# Changing a nanobody against a Pedobacter plasmid stabilization protein

The target was a plasmid stabilization protein from Pedobacter.

Target sequence: MYNEIIWSPESKEDLSNLLDYLISEWNLNIAEDFVQDLNYHINKIQNNPKLYPIIYKNNGIRQCVITKHNSLLYNMMDKDIFILRVFDTRQNPNKLKFPKQ

Starting nanobody, numbered sequentially along the chain: EVQLVESGGGLVQPGGSLTLSCAASGSISRFLSVAWYRQAPGKKRELVAGIIFYLPMDYMDSVKGRFTISRDNAKNSVYLQMNSLRAEDTAVYYCTASNNIVLPANSGSYWGQGTLVTVSS

A model of the two together, with the target as the first chain:
Amino acid sequence: MYNEIIWSPESKEDLSNLLDYLISEWNLNIAEDFVQDLNYHINKIQNNPKLYPIIYKNNGIRQCVITKHNSLLYNMMDKDIFILRVFDTRQNPNKLKFPKQ
Amino acid sequence: EVQLVESGGGLVQPGGSLTLSCAASGSISRFLSVAWYRQAPGKKRELVAGIIFYLPMDYMDSVKGRFTISRDNAKNSVYLQMNSLRAEDTAVYYCTASNNIVLPANSGSYWGQGTLVTVSS
């Protein structure tokens, strides 16, 4: 089963801002560790797209917790996986705007 | 469409250094990742190092501390500085750029034609 990973413009911005924050407030090693954790989870999603729970039933948005502070929000359409947002886990995801797919 | 052209390969003695360059025909800053791969004769193509956004990472264990990947968005270029070269580094080196963050699981969207590095006495 093949699934392509497609990053929304919003999720790219989210990731860029998070990496900038991690480097500036912590260090480069912390940012690199985060990207390795992110890649690990994306590979798991690519192999099993339904692995992580749905948090918005109406649009099928799923949440993958990457760290205790950060989550990846994604959904699926056809055979592709759409990375919608990368956000602070403590934030209420209902406040996030999602790309239309 | 983007074309990638590698340069800087050649013959070098063990312990020597080379800098590989990869020039892009379009803006390289729009890609999520850039990477160098290599393929030795009779072997599978393997990821040498990548840059995800602006973070250099995913170095092969055997090249850590010897190779450094970098990008210069103003020059639309990606570089691989190779120091302390060994015979096992002999390969054709390929530059790639992709709109995907996943390395090494996927090939990049665009590939260069390669530049040969030969490390021999």

Every structure and binding outcome here is a prediction, with no measurement behind it.

Step 1. The binder received Phe53→Leu in CDR2 and Ile101→Val in CDR3. Phe53 had rested against target Lys12, Leu15 and Leu19, and Ile101 against target Trp7 and Leu38. Computed binding went up, making this the running best. Leu53 met target Leu15 and Ser16, Val101 added target Asn39 and Ile42, and the backbone of binder Arg30 gained a hydrogen bond to target Lys12. Smaller side chains may have let the loops settle closer, though neither change was tested alone.

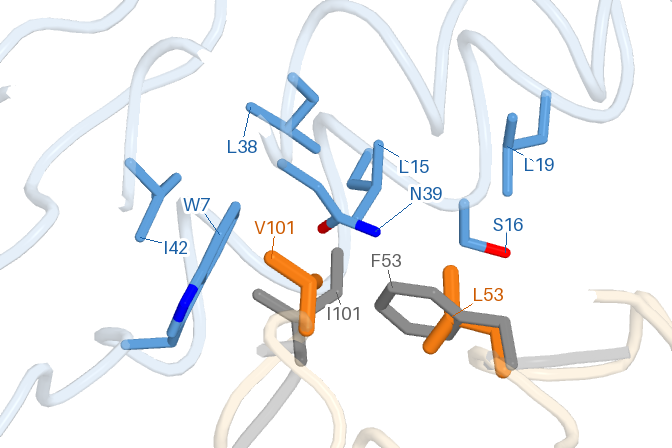
Phe53→Leu and Ile101→Val, with old side chains in gray, new ones in orange, and target residues including Trp7, Leu15 and Asn39 in blue. In every panel, a dashed line is a polar contact in that particular model; the text follows the consensus of the predictions, so the two can differ.

Step 2. Leu55→Tyr replaced a CDR2 residue that lay against target Leu28, Ala31 and Glu32. The change was computed to be favorable and was kept. The binder shifted, placing Tyr55 against target Ser16, Leu19 and Asp20, with hydrogen bonds to Asp20 and to both the side chain and backbone of Ser16. Binder Tyr54 lost its bonds to Asp20, while the backbone of binder Asp58 gained one to target Glu32. A ring tipped with a hydroxyl probably suited this partly greasy, partly polar stretch of helix.

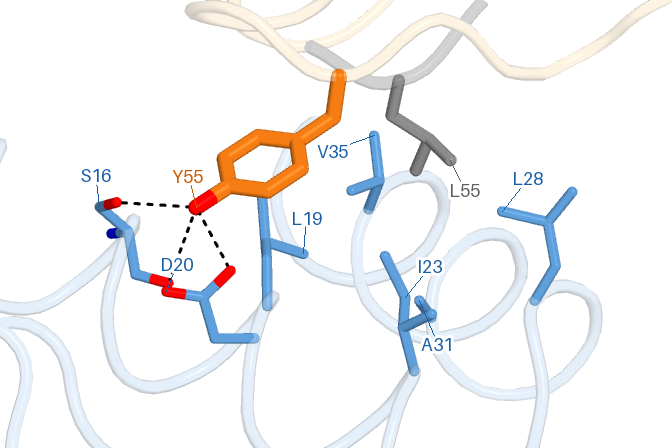
Leu55→Tyr, shown with target Ser16, Leu19, Asp20 and Leu28.

Step 3. Arg30→Asn in CDR1 was paired with Leu53→Phe. Arg30 had only grazed target Lys12, and Leu53 had touched target Leu15 and Ser16. Computed binding went down, so the running best stood. Asn30 remained peripheral. Phe53 reached target Lys12 and Leu19 as well, but binder Tyr55 lost its hold on Ser16, suggesting that the larger ring gained contact at its neighbor's expense.

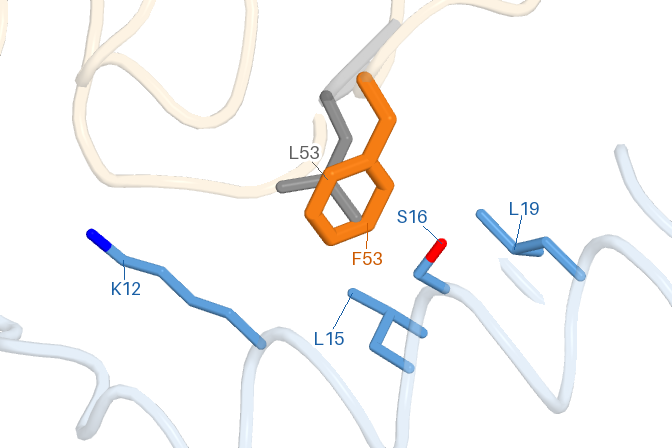
Leu53→Phe beside target Lys12, Leu15, Ser16 and Leu19.

Step 4. Tyr55→His and Pro56→Thr altered adjacent CDR2 residues. The tyrosine had bonded to target Ser16 and Asp20, while the proline skimmed target Leu28. The pair was computed to be unfavorable and was dropped. His55 still bonded to Asp20 and the Ser16 backbone but missed the serine's side chain, and Thr56 made little contact. The shorter histidine may have been unable to reach all of tyrosine's partners.

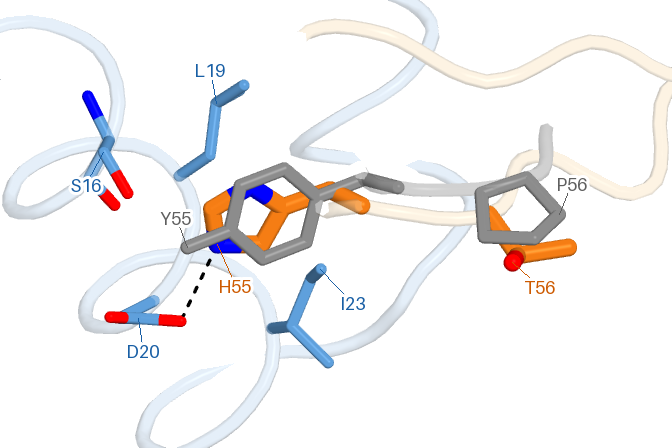
Tyr55→His and Pro56→Thr near target Ser16, Leu19, Asp20 and Ile23.

Step 5. Met57→Asn came with Asn100→Leu. Met57 had leaned on target Leu28, Glu32 and Val35, whereas Asn100 only brushed target Ile5, Asn39 and Ile42. Computed binding went down sharply, and both were discarded. The binder could not be placed reliably, leaving no new contacts to inspect. A short polar amide may have been a poor substitute for methionine on a largely hydrophobic patch, but either change could have been responsible.

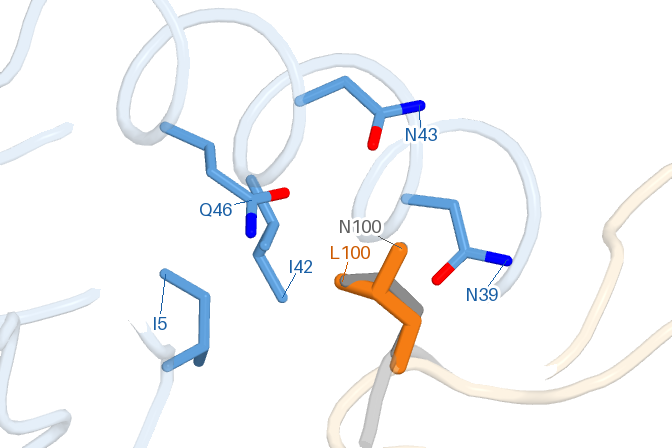
Asn100→Leu with target Ile5, Asn39, Ile42 and Gln46.

Step 6. Leu32→Val and Val102→Ile resized two hydrophobic side chains, the first touching target Trp7 and the second target Val35 and Asn39. Together they were computed to be favorable and joined the running best. Val32 stayed on Trp7, Ile102 lay against Asn39 and bonded to it through its own backbone, and binder Ile52 picked up target Leu19. The benefit plausibly came from small adjustments in how the loops sat.

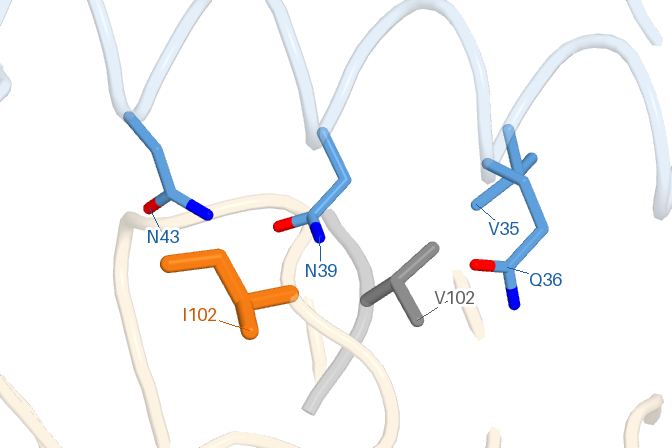
Val102→Ile beside target Val35, Gln36, Asn39 and Asn43.

Step 7. Tyr55→Val was combined with Pro56→Leu. Tyr55 had bonded to target Ser16 and covered Leu19, Asp20 and Ile23, while Pro56 hardly reached target Leu28. This was computed to be strongly unfavorable and was set aside. No dependable binding arrangement emerged. Valine has neither tyrosine's reach nor its hydroxyl, a likely cost, and removing proline may also have loosened the loop.

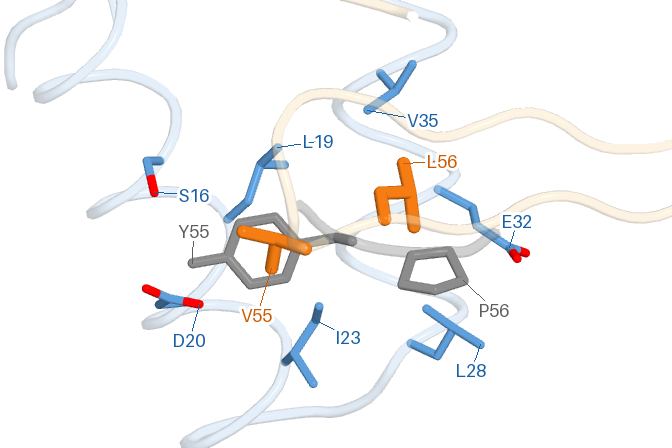
Tyr55→Val and Pro56→Leu with target Ser16, Asp20, Ile23 and Leu28.

Step 8. Leu53→Phe was tried with Asp58→Pro. Leu53 had contacted target Lys12, Leu15 and Ser16, and Asp58 had made a backbone hydrogen bond to target Glu32 despite their like charges. Computed binding went down steeply, and neither was kept. The binder moved, with Phe53 adding target Leu19 and Pro58 resting on target Glu32 and Val35. Proline has no backbone NH to donate, which may explain the lost bond to Glu32. Bonds from binder Tyr55 to the Ser16 side chain and from binder Asn99 to target Ile5 also disappeared.

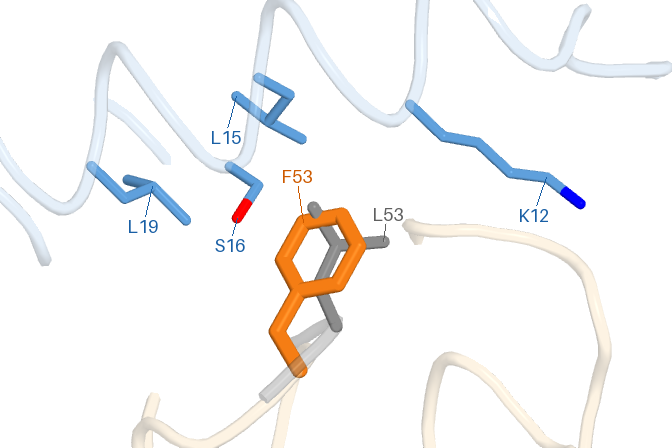
Leu53→Phe among target Lys12, Leu15, Ser16 and Leu19.

Step 9. Ser29→Trp and Tyr55→Lys replaced a serine at the fringe of target Lys12 and the tyrosine spanning target Ser16 to Ile23. The result was computed to be much less favorable, leaving the running best in place. Trp29 found no lasting partner. Lys55 formed a salt bridge with target Asp20 but gave up the rest of the patch, and that charge pair apparently could not replace the ring's broad contact.

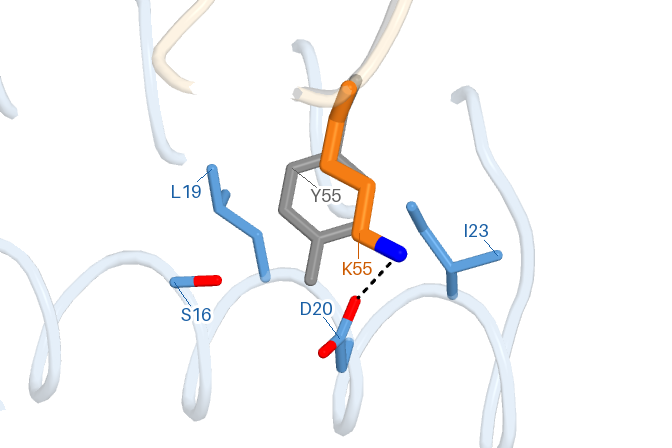
Tyr55→Lys near target Ser16, Leu19, Asp20 and Ile23.

Step 10. Asp58→Arg reversed the charge beside target Glu32, while Ser107→Asn changed a CDR3 residue that scarcely met target Gln46. Computed binding stayed about level, and the pair was not adopted. Arg58 kept the backbone bond to Glu32 without forming a salt bridge. Asn107 bonded to target Tyr2 and Gln46 and touched Asn3. These contacts did not explain why removing an apparent repulsion and adding bonds brought no gain.

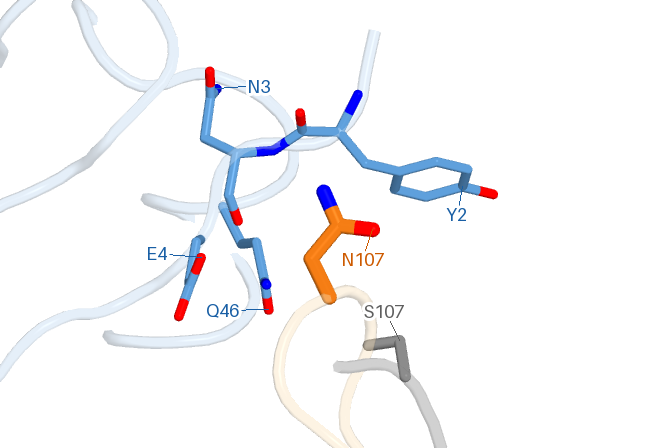
Ser107→Asn near target Tyr2, Asn3 and Gln46, with the old binder laid onto the new pose.

Step 11. Tyr55→Val was made alone, removing the ring that covered target Ser16, Leu19, Asp20 and Ile23. Computed binding went down a long way, so tyrosine stayed. Val55 made only glancing contact with Leu19 and Ile23 and no hydrogen bonds to the target. This change was thus enough for a large predicted loss even with binder Pro56 intact, probably because packing and polar contacts vanished together.

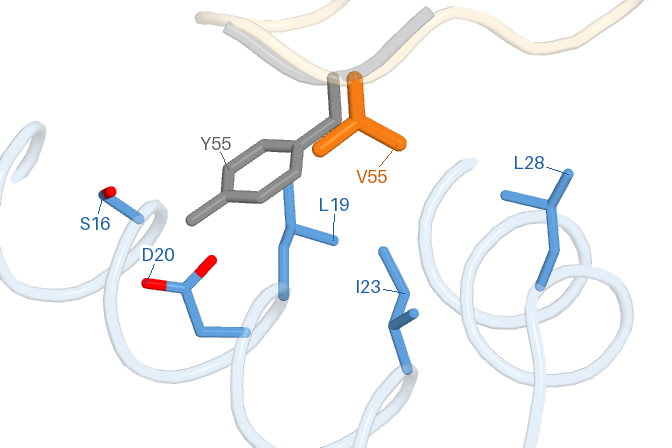
Tyr55→Val with target Ser16, Leu19, Asp20 and Ile23.

Step 12. Arg30→Asp accompanied Leu53→Phe. The Arg30 backbone had bonded to target Lys12, and Leu53 had sat against target Lys12, Leu15 and Ser16. The combination was computed to be unfavorable and was not retained. Asp30 preserved the backbone bond and Phe53 reached target Leu19, but binder Ile52 lost Leu19 and binder Tyr55 lost its bonds to Ser16. Every return to phenylalanine had disturbed that tyrosine, which pointed to crowding within CDR2.

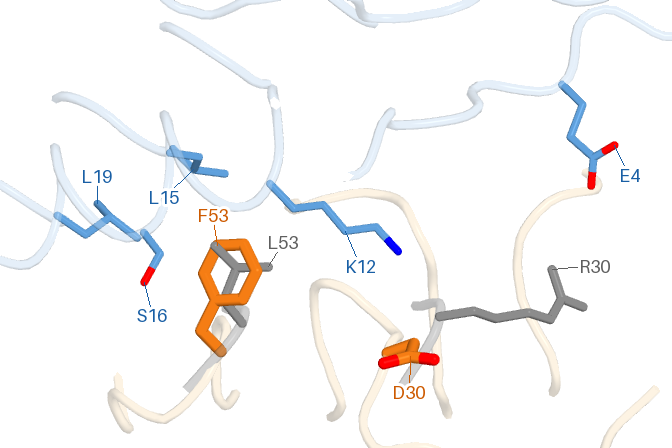
Arg30→Asp and Leu53→Phe near target Lys12, Leu15, Ser16 and Leu19.

Step 13. Met57→Lys and Ile102→Gly changed the methionine lying on target Leu28, Glu32 and Val35 and the isoleucine on target Asn39. Computed binding went down heavily, and the running best was unchanged. The model gave no trustworthy placement of the binder. A charge on a mostly nonpolar patch and a more flexible CDR3 were both plausible causes, but could not be separated.

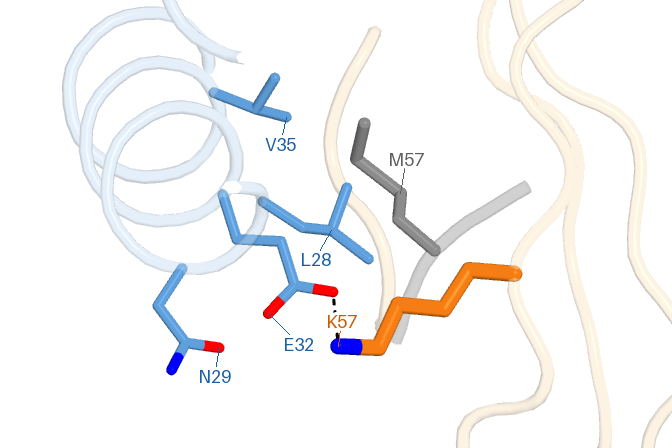
Met57→Lys with target Leu28, Glu32 and Val35.

Step 14. Tyr55→Val was joined by Ile102→Asp, altering the contacts with target Ser16 to Ile23 and with target Asn39, respectively. The pair was computed to be highly unfavorable and was rejected. Where the binder sat became uncertain. Since valine at position 55 had already caused a large predicted loss alone, this step said little about the aspartate.

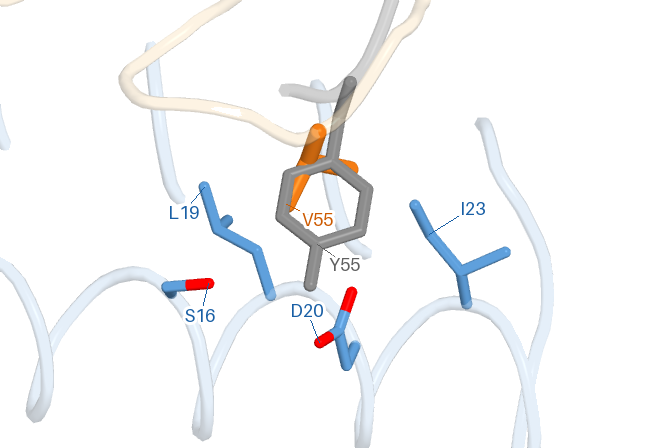
Tyr55→Val alongside target Ser16, Leu19, Asp20 and Ile23.

Step 15. Asn99→Gln lengthened a CDR3 residue whose side chain bonded to the backbone of target Ile5 and whose own backbone bonded to target Trp7. Computed binding went down markedly, and asparagine was retained. Gln99 held the Trp7 bond but lost the one to Ile5. Hydrogen bonds depend on distance and angle, so one extra methylene probably put the amide out of line with the target strand.

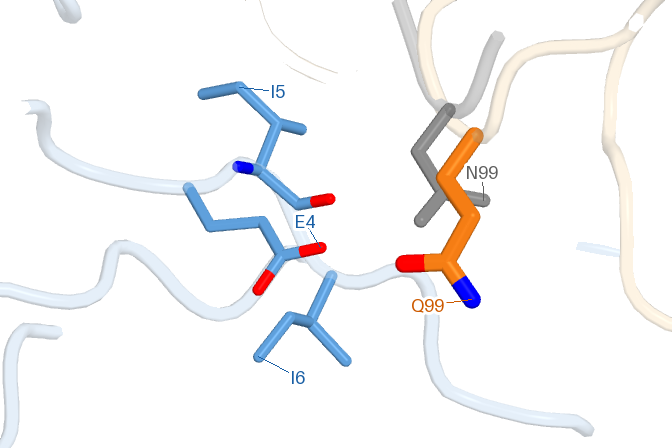
Asn99→Gln beside target Glu4, Ile5 and Ile6.

Step 16. Val32→Ser and Ile52→Leu replaced the valine on target Trp7 and the isoleucine between target Leu19 and Val35. They were computed to be very unfavorable and went no further. In a shifted complex, Ser32 bonded to target Lys12 and Leu52 kept only Val35. CDR3 gained some packing, but binder Arg30 and Asn99 lost their hydrogen bonds to the target. The original hydrophobic pair may have held the binder in position for those bonds.

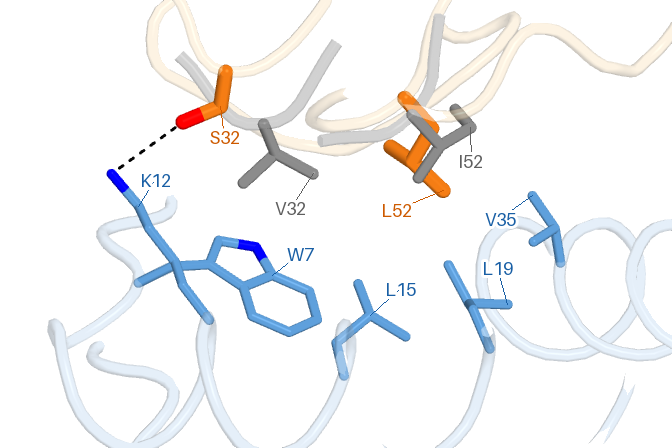
Val32→Ser and Ile52→Leu with target Trp7, Lys12, Leu19 and Val35.

Step 17. Asn100→Arg changed a residue in only faint contact with target Ile5, Ile42 and Gln46. Computed binding went down greatly, and the change was discarded. No reliable complex was predicted, so contacts offered no explanation. Together with the leucine in step 5, it hinted that asparagine supported the shape of CDR3 or occupied a space too tight for bulkier residues.

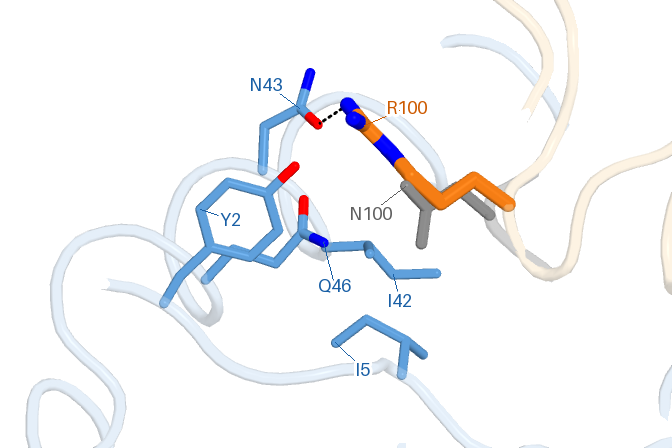
Asn100→Arg with target Ile5, Ile42, Asn43 and Gln46.

Step 18. Arg30→Asp was paired with Ser107→His. Arg30 had bonded through its backbone to target Lys12, and Ser107 had just grazed target Gln46. Computed binding went up, and both entered the running best. Asp30 kept the backbone bond, while His107 settled against Tyr2 in a target loop. Contact between the rings may have helped, as might a negative charge near Lys12, but neither change was isolated.

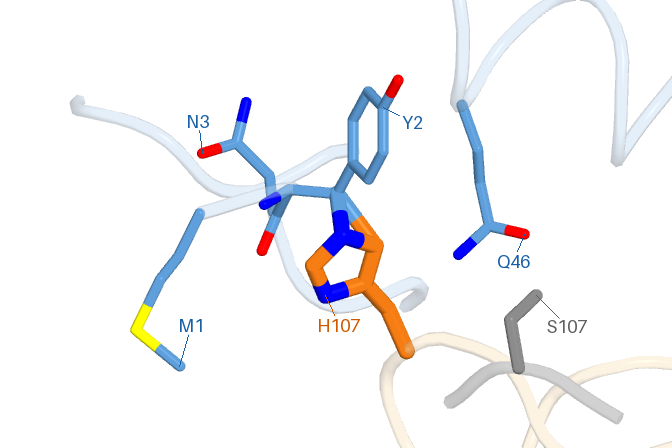
Ser107→His near target Tyr2, Asn3 and Gln46, with the old binder overlaid on the new pose.

The design from step 18 was the best overall, with computed binding far above that of the starting nanobody. It carried Arg30→Asp, Leu32→Val, Phe53→Leu, Leu55→Tyr, Ile101→Val, Val102→Ile and Ser107→His.

Final sequence: EVQLVESGGGLVQPGGSLTLSCAASGSISDFVSVAWYRQAPGKKRELVAGIILYYPMDYMDSVKGRFTISRDNAKNSVYLQMNSLRAEDTAVYYCTASNNVILPANHGSYWGQGTLVTVSS

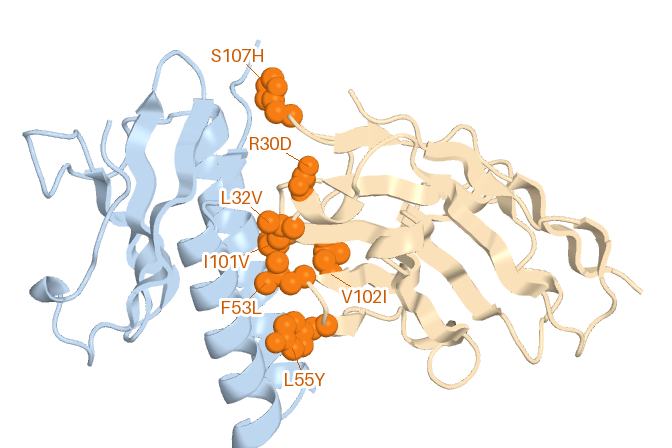
The whole final complex, with the target in pale blue, the binder in pale orange and side chains that differ from the start as orange spheres.

Against this target, the predictions favor a CDR2 that fits closely along the helices. Its clearest need is tyrosine at position 55, covering target Leu19 and Ile23 while bonding to Ser16 and Asp20. Around it, they favor nonaromatic hydrophobic residues: Ile52 and Met57 over target Leu19 and Val35, and Leu53 against target Leu15.

Elsewhere on the binder, they favor Asn99 for its precise reach to the target strand, compact Val32 on target Trp7, and Val101 against target Val35, Leu38 and Asn39, with binder Leu103 beside target Asn39 and Asn43. Binder positions 30 and 58 bond through their backbones and appear to accept either charge. His107 offers a possible extra contact on target Tyr2.

The predictions argue against shrinking binder Tyr55, lengthening Asn99 or treating Asn100 as free to change because it makes little contact. With less certainty, since these changes came in pairs, they also discourage phenylalanine at 53, proline at 58, and polar or charged replacements at 32 and 57.